The target was an Arc family DNA-binding protein from Mesorhizobium.

Target sequence: MSRSPRPSFHVRLPPELKARLEAVRGGKSLNREVVDRLERSFGEDLASRFGEVIAAYLAPLDDEERAKVVDLASELAAMLMAKPRKRAP

Starting minibinder sequence: SIEEAFERLLKVLPEPFRKKLRVIKRNYQAYREFIEEIEEEVEEEEEEDEEEVAARILGRAEMPRSALEAYDELMLSQ

Predicted complex (target, then binder):
Amino acid sequence: MSRSPRPSFHVRLPPELKARLEAVRGGKSLNREVVDRLERSFGEDLASRFGEVIAAYLAPLDDEERAKVVDLASELAAMLMAKPRKRAP
Amino acid sequence: SIEEAFERLLKVLPEPFRKKLRVIKRNYQAYREFIEEIEEEVEEEEEEDEEEVAARILGRAEMPRSALEAYDELMLSQ
């Protein structure tokens, strides 16, 4: 492979955190579980911040105007929460 | 596509909200680049040591501003 080795970075996980990750990972590796949770957390955070902006904008609109924006906003929020994936394993 | 959804909302929103949405879009793009890079390395390194792979990924990529909040999410089931 054409990639060169990269410097490793050591992260010390508190024992309680590592134990919680082990308890929930099921059949996934610890690394995969960490990646899955980071991906989920970033998407949820972005969607929450997006929702706050949209809610503030929608507040003065009537129901008909809200419905048009809500559909578009809901679509985008779902995309923000979706896990980016390349292909199924 | 998500870029199209962003653009449609940007055309609708007035300036205070449009500016905030642009920030969210930038954070999303940074998040996408970060996640895509991690997923690539995880697939390649399944033939390697899993713990070494996790340390390398976390040390390699710049995290978006919300990454600190993601670390708190890892404390799930407290």

All structures and binding outcomes described here were predicted computationally, and none was measured.

## Mutant 1: E43I, E50R

E43I with E50R was predicted to be tolerated, with no clear gain, so the starting design remained the parent. In helix 2 of the binder, Glu43 had formed a salt bridge with target Lys86, whereas isoleucine only grazed target Arg32. In helix 3, Glu50 had brushed target Ser29 and Asn31, and arginine found no lasting partner. The binder shifted on the target, and neither glutamate seemed essential at this stage.

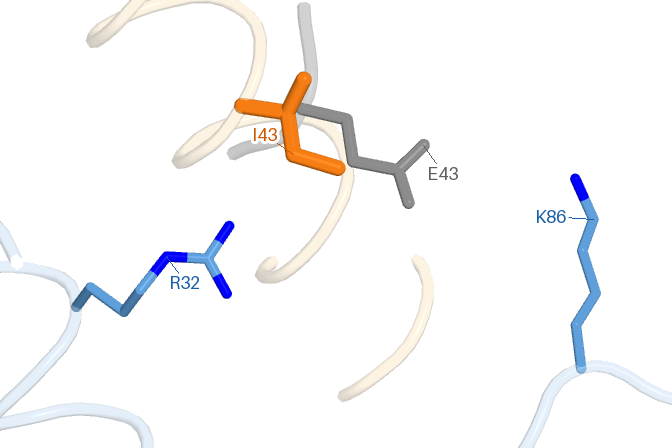
E43I with target Arg32 and Lys86, showing the old side chain in gray, the new one in orange and the target residues in blue. The close-ups each come from a single predicted structure, whose polar contacts are dashed; the text goes by what most predictions agree on, which may be fewer bonds.

## Mutant 2: I38L, E46G

The mutant carrying I38L and E46G was predicted to bind more tightly and became the parent. Binder Leu38, in helix 2, rested on target Val35 just as isoleucine had. Glycine in the following loop gave up the salt bridge from Glu46 to target Arg32. The binder also moved, and its Glu39 lost both a salt bridge to target Arg32 and a close approach to the negative target Asp36. Less repulsion or a more flexible loop may have contributed, but the mutations were not tested separately.

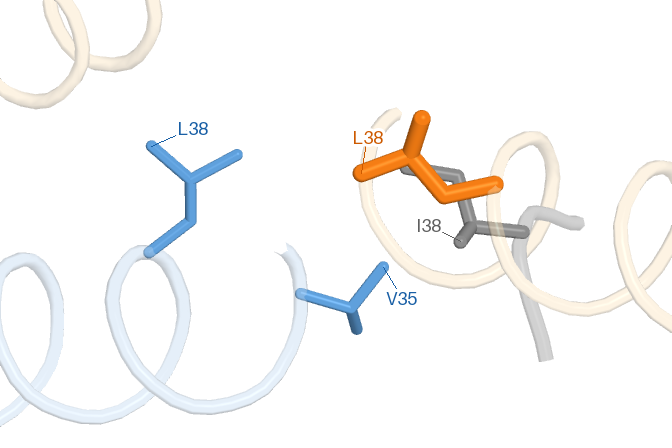
The binder's I38L beside target Val35 and Leu38.

## Mutant 3: E73Y

E73Y was expected to hurt and was dropped. Neither glutamate nor tyrosine at this helix 3 position kept up contact with the target. The binder changed its seating and its Glu39 regained the salt bridge with target Arg32, so the contacts did not explain the decline.

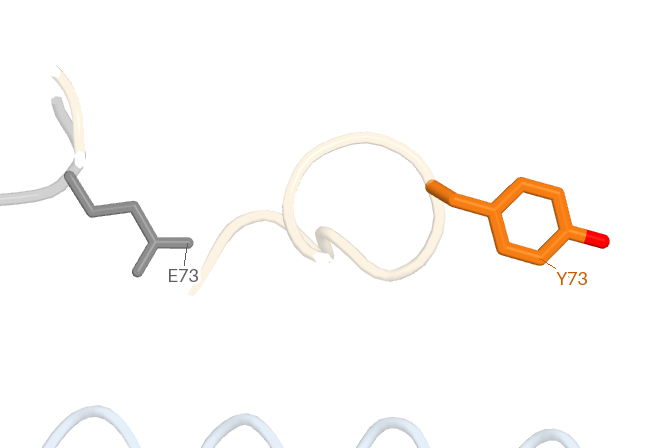
E73Y, with the old binder overlaid on the new pose and no target residue near enough to draw.

## Mutant 4: L74E

With L74E the design was less likely to bind, by the model, and the parent was kept. Leu74, late in binder helix 3, had lightly touched target Arg37. Glutamate could in principle pair with that arginine, but it made no stable contact. The binder shifted, bringing its Tyr31 against target Glu39. Placing an opposite charge nearby was evidently not enough to create a salt bridge.

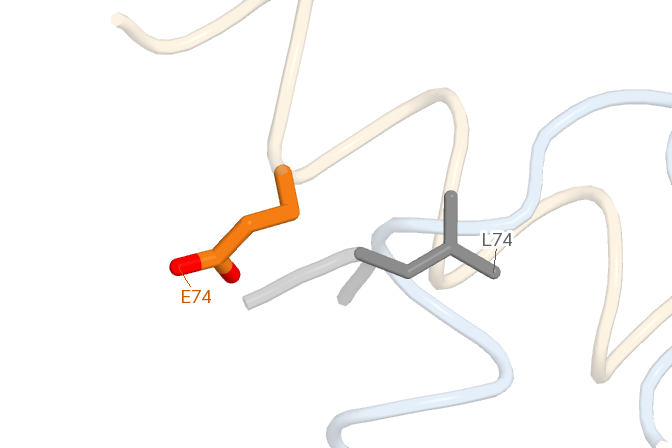
L74E, with the old binder superimposed on the new pose and no target residue in drawing range.

## Mutant 5: N27Q, E39L

Together, N27Q and E39L were computed to be favorable, and both helix 2 mutations were carried forward. Binder Asn27 had only skimmed target Leu46 and Arg49, while glutamine, one methylene longer, hydrogen bonded to that arginine. Binder Glu39 had sat close to the target's own Glu39. Leucine removed that pairing of negative charges and packed against target Val35. Either the added reach or the trade of repulsion for hydrophobic contact could have produced the gain.

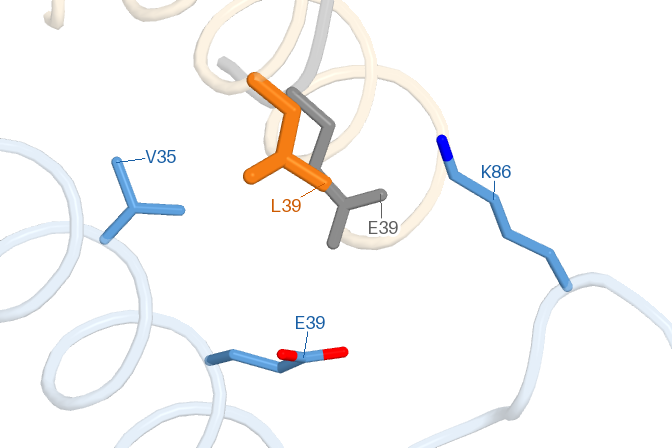
The binder's E39L with target Val35, Glu39 and Lys86.

## Mutant 6: P64Y

P64Y was predicted to be advantageous and joined the parent. Proline in binder helix 3 had made no consistent contact, whereas tyrosine lay against target Phe42. Elsewhere, binder Val42 settled on target Arg32, and binder Glu45 and Glu50 gained hydrogen bonds to target Asn31, the latter through the backbone. The benefit probably came from aromatic packing, perhaps aided by removing a proline, which cannot donate a helical hydrogen bond.

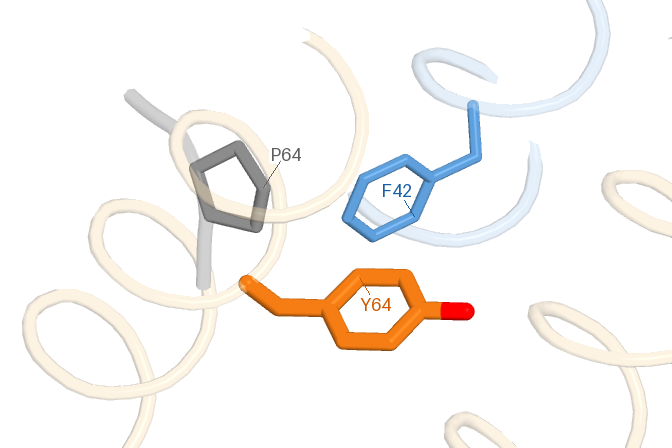
P64Y next to target Phe42, with the old binder laid over the new pose.

## Mutant 7: L38Y, E51D, Y64F

Combining L38Y, E51D and Y64F was predicted to be severely damaging, and none was kept. Binder Tyr38 lost leucine's contact with target Val35. In helix 3, Asp51 retained the salt bridge to target Lys18 but not glutamate's packing against it, and Phe64 still met target Phe42. Binder Tyr31, Phe34 and Val42 came away from target Leu46, Phe42 and Arg32, respectively. These losses along helix 2 suggested that tyrosine fitted poorly at position 38, although it was not tested alone.

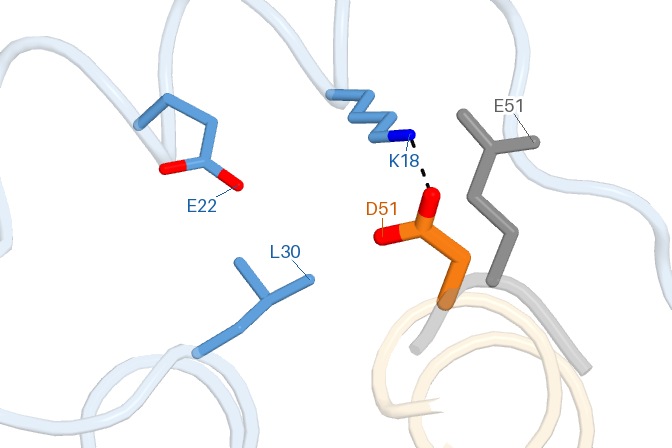
E51D among target Lys18, Glu22 and Leu30.

## Mutant 8: V12I, E45A, S66E, E73A

V12I, E45A, S66E and E73A were expected to help as a group, and this mutant became the parent. In binder helix 1, Ile12 made the same glancing contacts as valine with target Tyr57, Val69 and Leu72. Ala45 gave up the hydrogen bond to target Asn31, while positions 66 and 73 stayed out of steady contact. Binder Asp72 gained packing against target Arg49, but binder Arg8 lost a salt bridge to target Glu75. Nothing here clearly accounted for the improvement.

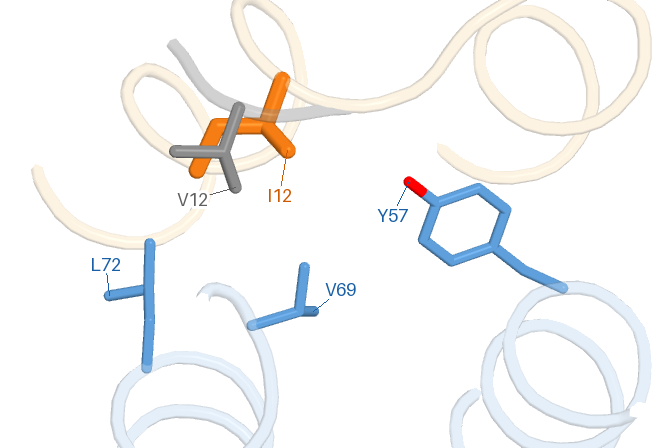
V12I with target Tyr57, Val69 and Leu72.

## Mutant 9: I2Y

The I2Y mutant was predicted to bind more weakly and was set aside. At the start of binder helix 1, Ile2 had nestled against target Leu76, Met79 and Leu80, while tyrosine held only the methionine. Farther away, the salt bridge between binder Arg32 and target Glu39 disappeared. This hydrophobic patch seemed to suit a compact aliphatic side chain better than a large ring with a polar tip.

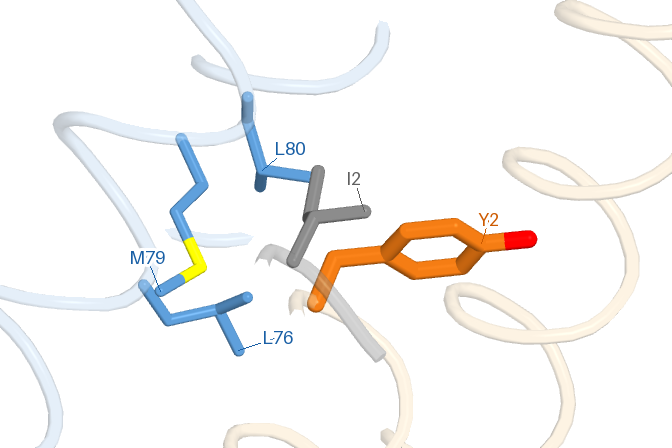
I2Y beside target Leu76, Met79 and Leu80.

## Mutant 10: R26H, G59E

R26H plus G59E was computed to be about neutral, so the parent did not change. Neither position 26 in binder helix 2 nor position 59 in helix 3 engaged the target steadily, before or after. Binder Ile24 exchanged target Val53 for Arg49, and binder Ile35 lost target Val35, with no evident net effect.

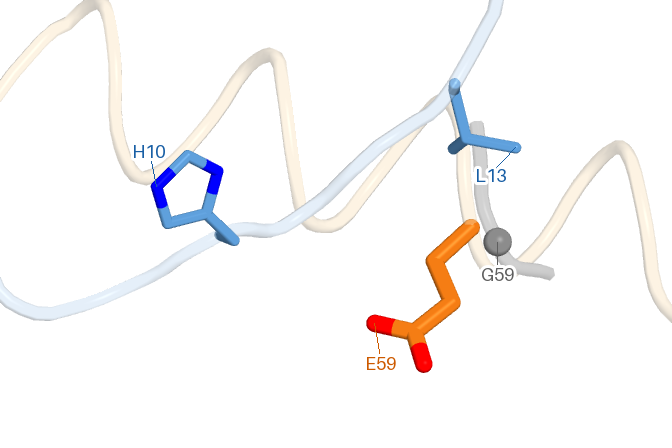
G59E with target His10 and Leu13.

## Mutant 11: F6G, Y31I

F6G with Y31I was computed to be unfavorable and was not retained. Phe6 in binder helix 1 had covered target Leu76 and Leu80, but glycine scarcely reached the former, and binder Leu9 lost its contact with that leucine too. In helix 2, Ile31 kept tyrosine's contacts with target Phe42 and Leu46 but not with Gly43. Smaller side chains probably buried less surface, and glycine may also have destabilized helix 1.

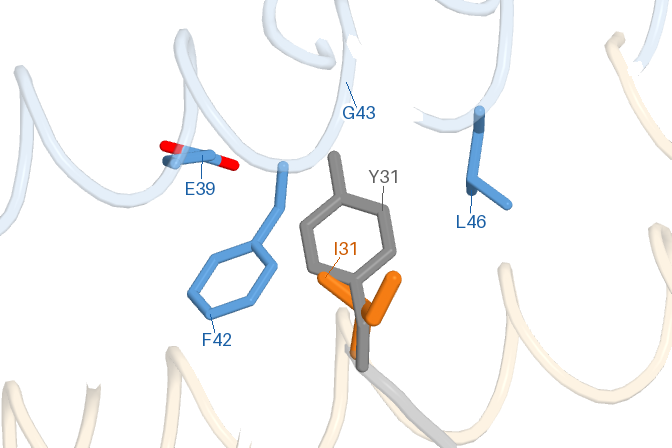
Y31I among target Glu39, Phe42, Gly43 and Leu46.

## Mutant 12: I2L, R8K, I24A, R65K

I2L, R8K, I24A and R65K left the design far less likely to bind, by the model, and were discarded. In binder helix 1, Leu2 kept target Leu76 and Met79 but lost Leu80, while Lys8 lay on target Leu72 as arginine had. In helix 2, alanine could not replace the packing of Ile24 against target Leu46, Phe50 and Val53.

In helix 3, Lys65 stayed on target Phe42 but lacked arginine's hydrogen bond to target Ser41 and salt bridge to Asp45, so keeping the charge did not preserve those interactions. Positions 24 and 65 were the likeliest sources of the decline, though neither was isolated.

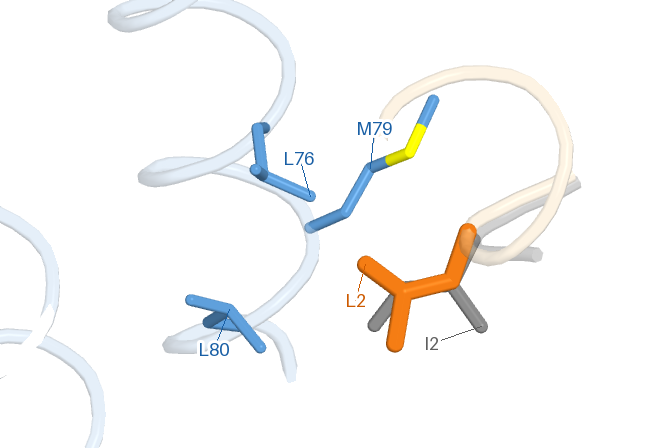
I2L with target Leu76, Met79 and Leu80.

## Mutant 13: F17L, K20V, E50Y, L58W

The set F17L, K20V, E50Y and L58W was expected to hurt greatly, and the parent stood. In binder helix 2, Phe17 had spanned target Val53, Ala56 and Tyr57, whereas leucine reached only the tyrosine. Val20 preserved lysine's contact with target Val53.

In this parent, binder Glu50 formed a salt bridge with target Arg25 and backbone-mediated hydrogen bonds with target Leu30 and Asn31. Tyrosine traded these for a hydrogen bond and packing with target Lys18, while still touching Leu30. Binder Trp58 kept target Leu38 but met Val11 in place of Val34. Reduced aromatic coverage, the lost polar network and extra bulk were all plausible causes.

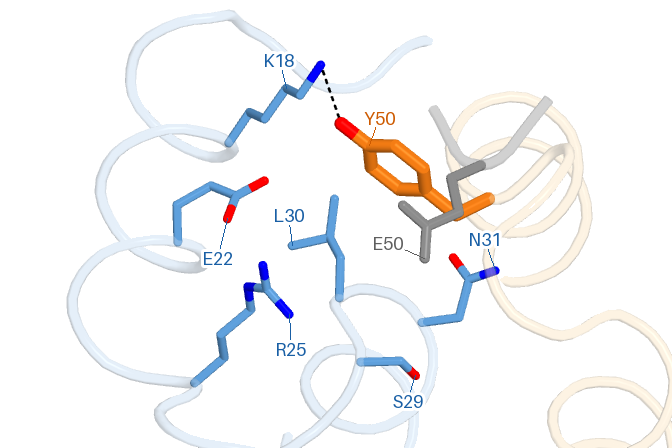
E50Y with target Lys18, Glu22, Arg25, Ser29, Leu30 and Asn31.

## Mutant 14: E50L, A54V

Pairing E50L with A54V in helix 3 was predicted to be damaging, and neither was adopted. Binder Leu50 still leaned on target Leu30 but lost the polar links to target Arg25, Leu30 and Asn31. Val54 kept alanine's contact with target Leu13 and added Val34, yet lost a backbone hydrogen bond to target Asn31. Extra hydrophobic contact apparently did not repay the polar losses. Replacing Glu50 had been tolerated in mutant 1, but that was before it had formed this network.

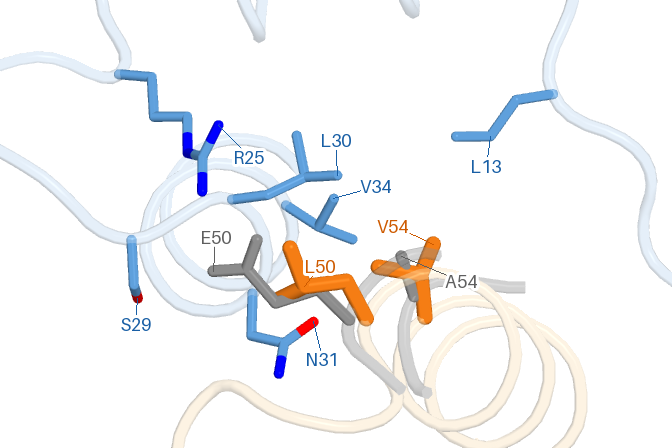
E50L and A54V with target Leu13, Arg25, Ser29, Leu30, Asn31 and Val34.

## Mutant 15: R26H, G59E, D72A

With R26H, G59E and D72A, the design was predicted to bind more tightly and became the parent. Binder His26 and Glu59 again had no lasting contacts. Since that pair had been neutral on the same parent, D72A appeared to make the difference, at least in their company. Alanine in helix 3 gave up aspartate's packing against target Arg49, which instead formed a salt bridge with binder Glu69 and packed with binder Ile24. The new charge pair may have outweighed reduced packing on target Leu46 and Val53.

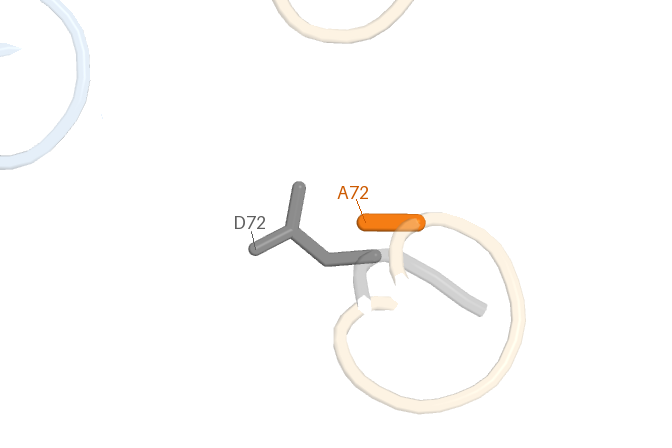
D72A, with the old binder overlaid on the new pose and no target residue close enough to show.

## Mutant 16: F6M, V53T, I57Q, L58S

F6M, V53T, I57Q and L58S were computed to be strongly unfavorable and were rejected. The mutant could not be placed reliably on the target, so its contacts were unknown. In the parent, binder Phe6 had covered target Leu76 and Leu80. Along binder helix 3, Val53 had met target Asn31, Ile57 target Asn31 and Val35, and Leu58 target Val34 and Leu38. Making that face polar probably removed important hydrophobic burial, though F6M may have contributed.

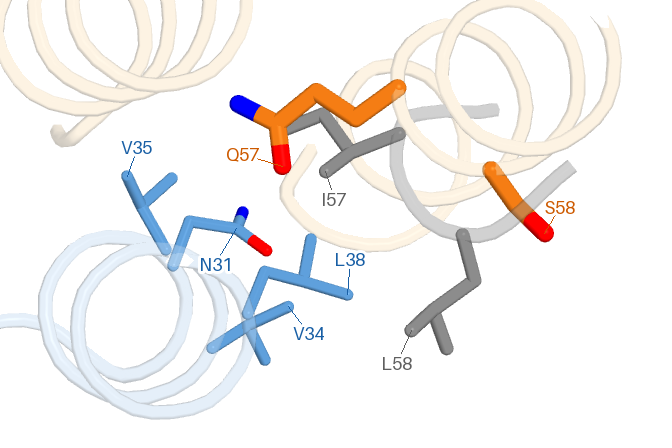
I57Q and L58S, laid onto the earlier design's pose, with target Asn31, Val34, Val35 and Leu38.

## Mutant 17: Y31W, I35M

The mutant with Y31W and I35M in helix 2 was predicted to bind more weakly and was not kept. Binder Trp31 held target Phe42 but exchanged Gly43 and Leu46 for target Leu38. Met35 kept target Val35 and Glu39 while losing isoleucine's contact with that same leucine. Binder Phe34 and Leu38 also slipped off target Phe42 and Val35, respectively, suggesting that the larger ring or the longer chain disturbed neighboring packing.

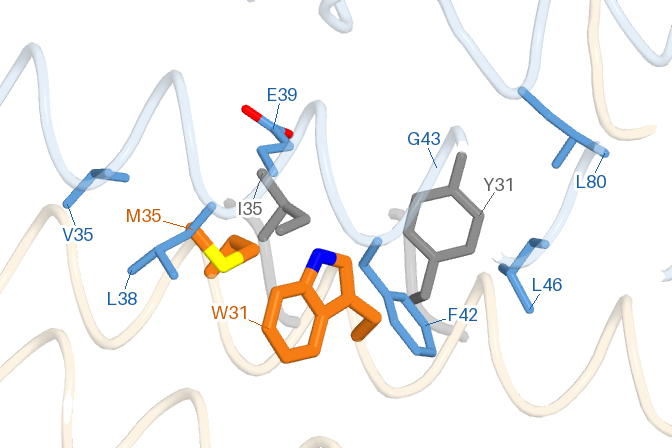
Y31W and I35M with target Val35, Leu38, Glu39, Phe42, Gly43, Leu46 and Leu80.

## The final design

Mutant 15 was the best design overall and was far more likely to bind, by the model, than the starting design. It carried V12I, R26H, N27Q, I38L, E39L, E45A, E46G, G59E, P64Y, S66E, D72A and E73A, and its interface was predicted with confidence.

Final sequence: SIEEAFERLLKILPEPFRKKLRVIKHQYQAYREFIEELLEEVEEAGEEDEEEVAARILERAEMYREALEAYAALMLSQ

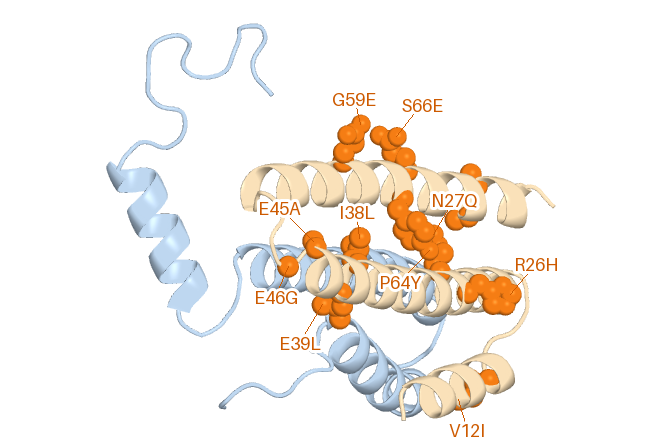
The final complex, with the target in pale blue, the binder in pale orange and side chains that differ from the start as orange spheres.

The predictions favored a broad hydrophobic interface spread across all three binder helices. Aliphatic Ile2 and aromatic Phe6 covered target Leu76 and Leu80, while Leu9, Phe17, Leu21 and Ile24 lined the surface around target Phe50 and Tyr57. Target Phe42 was best served by aromatic binder residues, namely Tyr31, Phe34 and Tyr64. The patch formed by target Val34, Val35 and Leu38 suited medium aliphatic side chains at binder positions 35, 38, 39, 57 and 58.

Around that surface, the favored design placed specific charges, with binder Glu50 facing target Arg25, Arg65 facing target Ser41 and Asp45, Arg32 facing target Glu39, and Glu69 facing target Arg49, alongside a small neutral residue at binder position 72.

The predictions argued against proline at binder position 64, tyrosine at 2 or 73, and glutamate at 74. With the caution due to mutations tested in groups, they also disfavored an acid at 39, extra bulk at 31, 38 or 58, smaller side chains at 6, 17 or 24, losing Glu50 or Arg65 once engaged, and polar residues on the hydrophobic face of helix 3.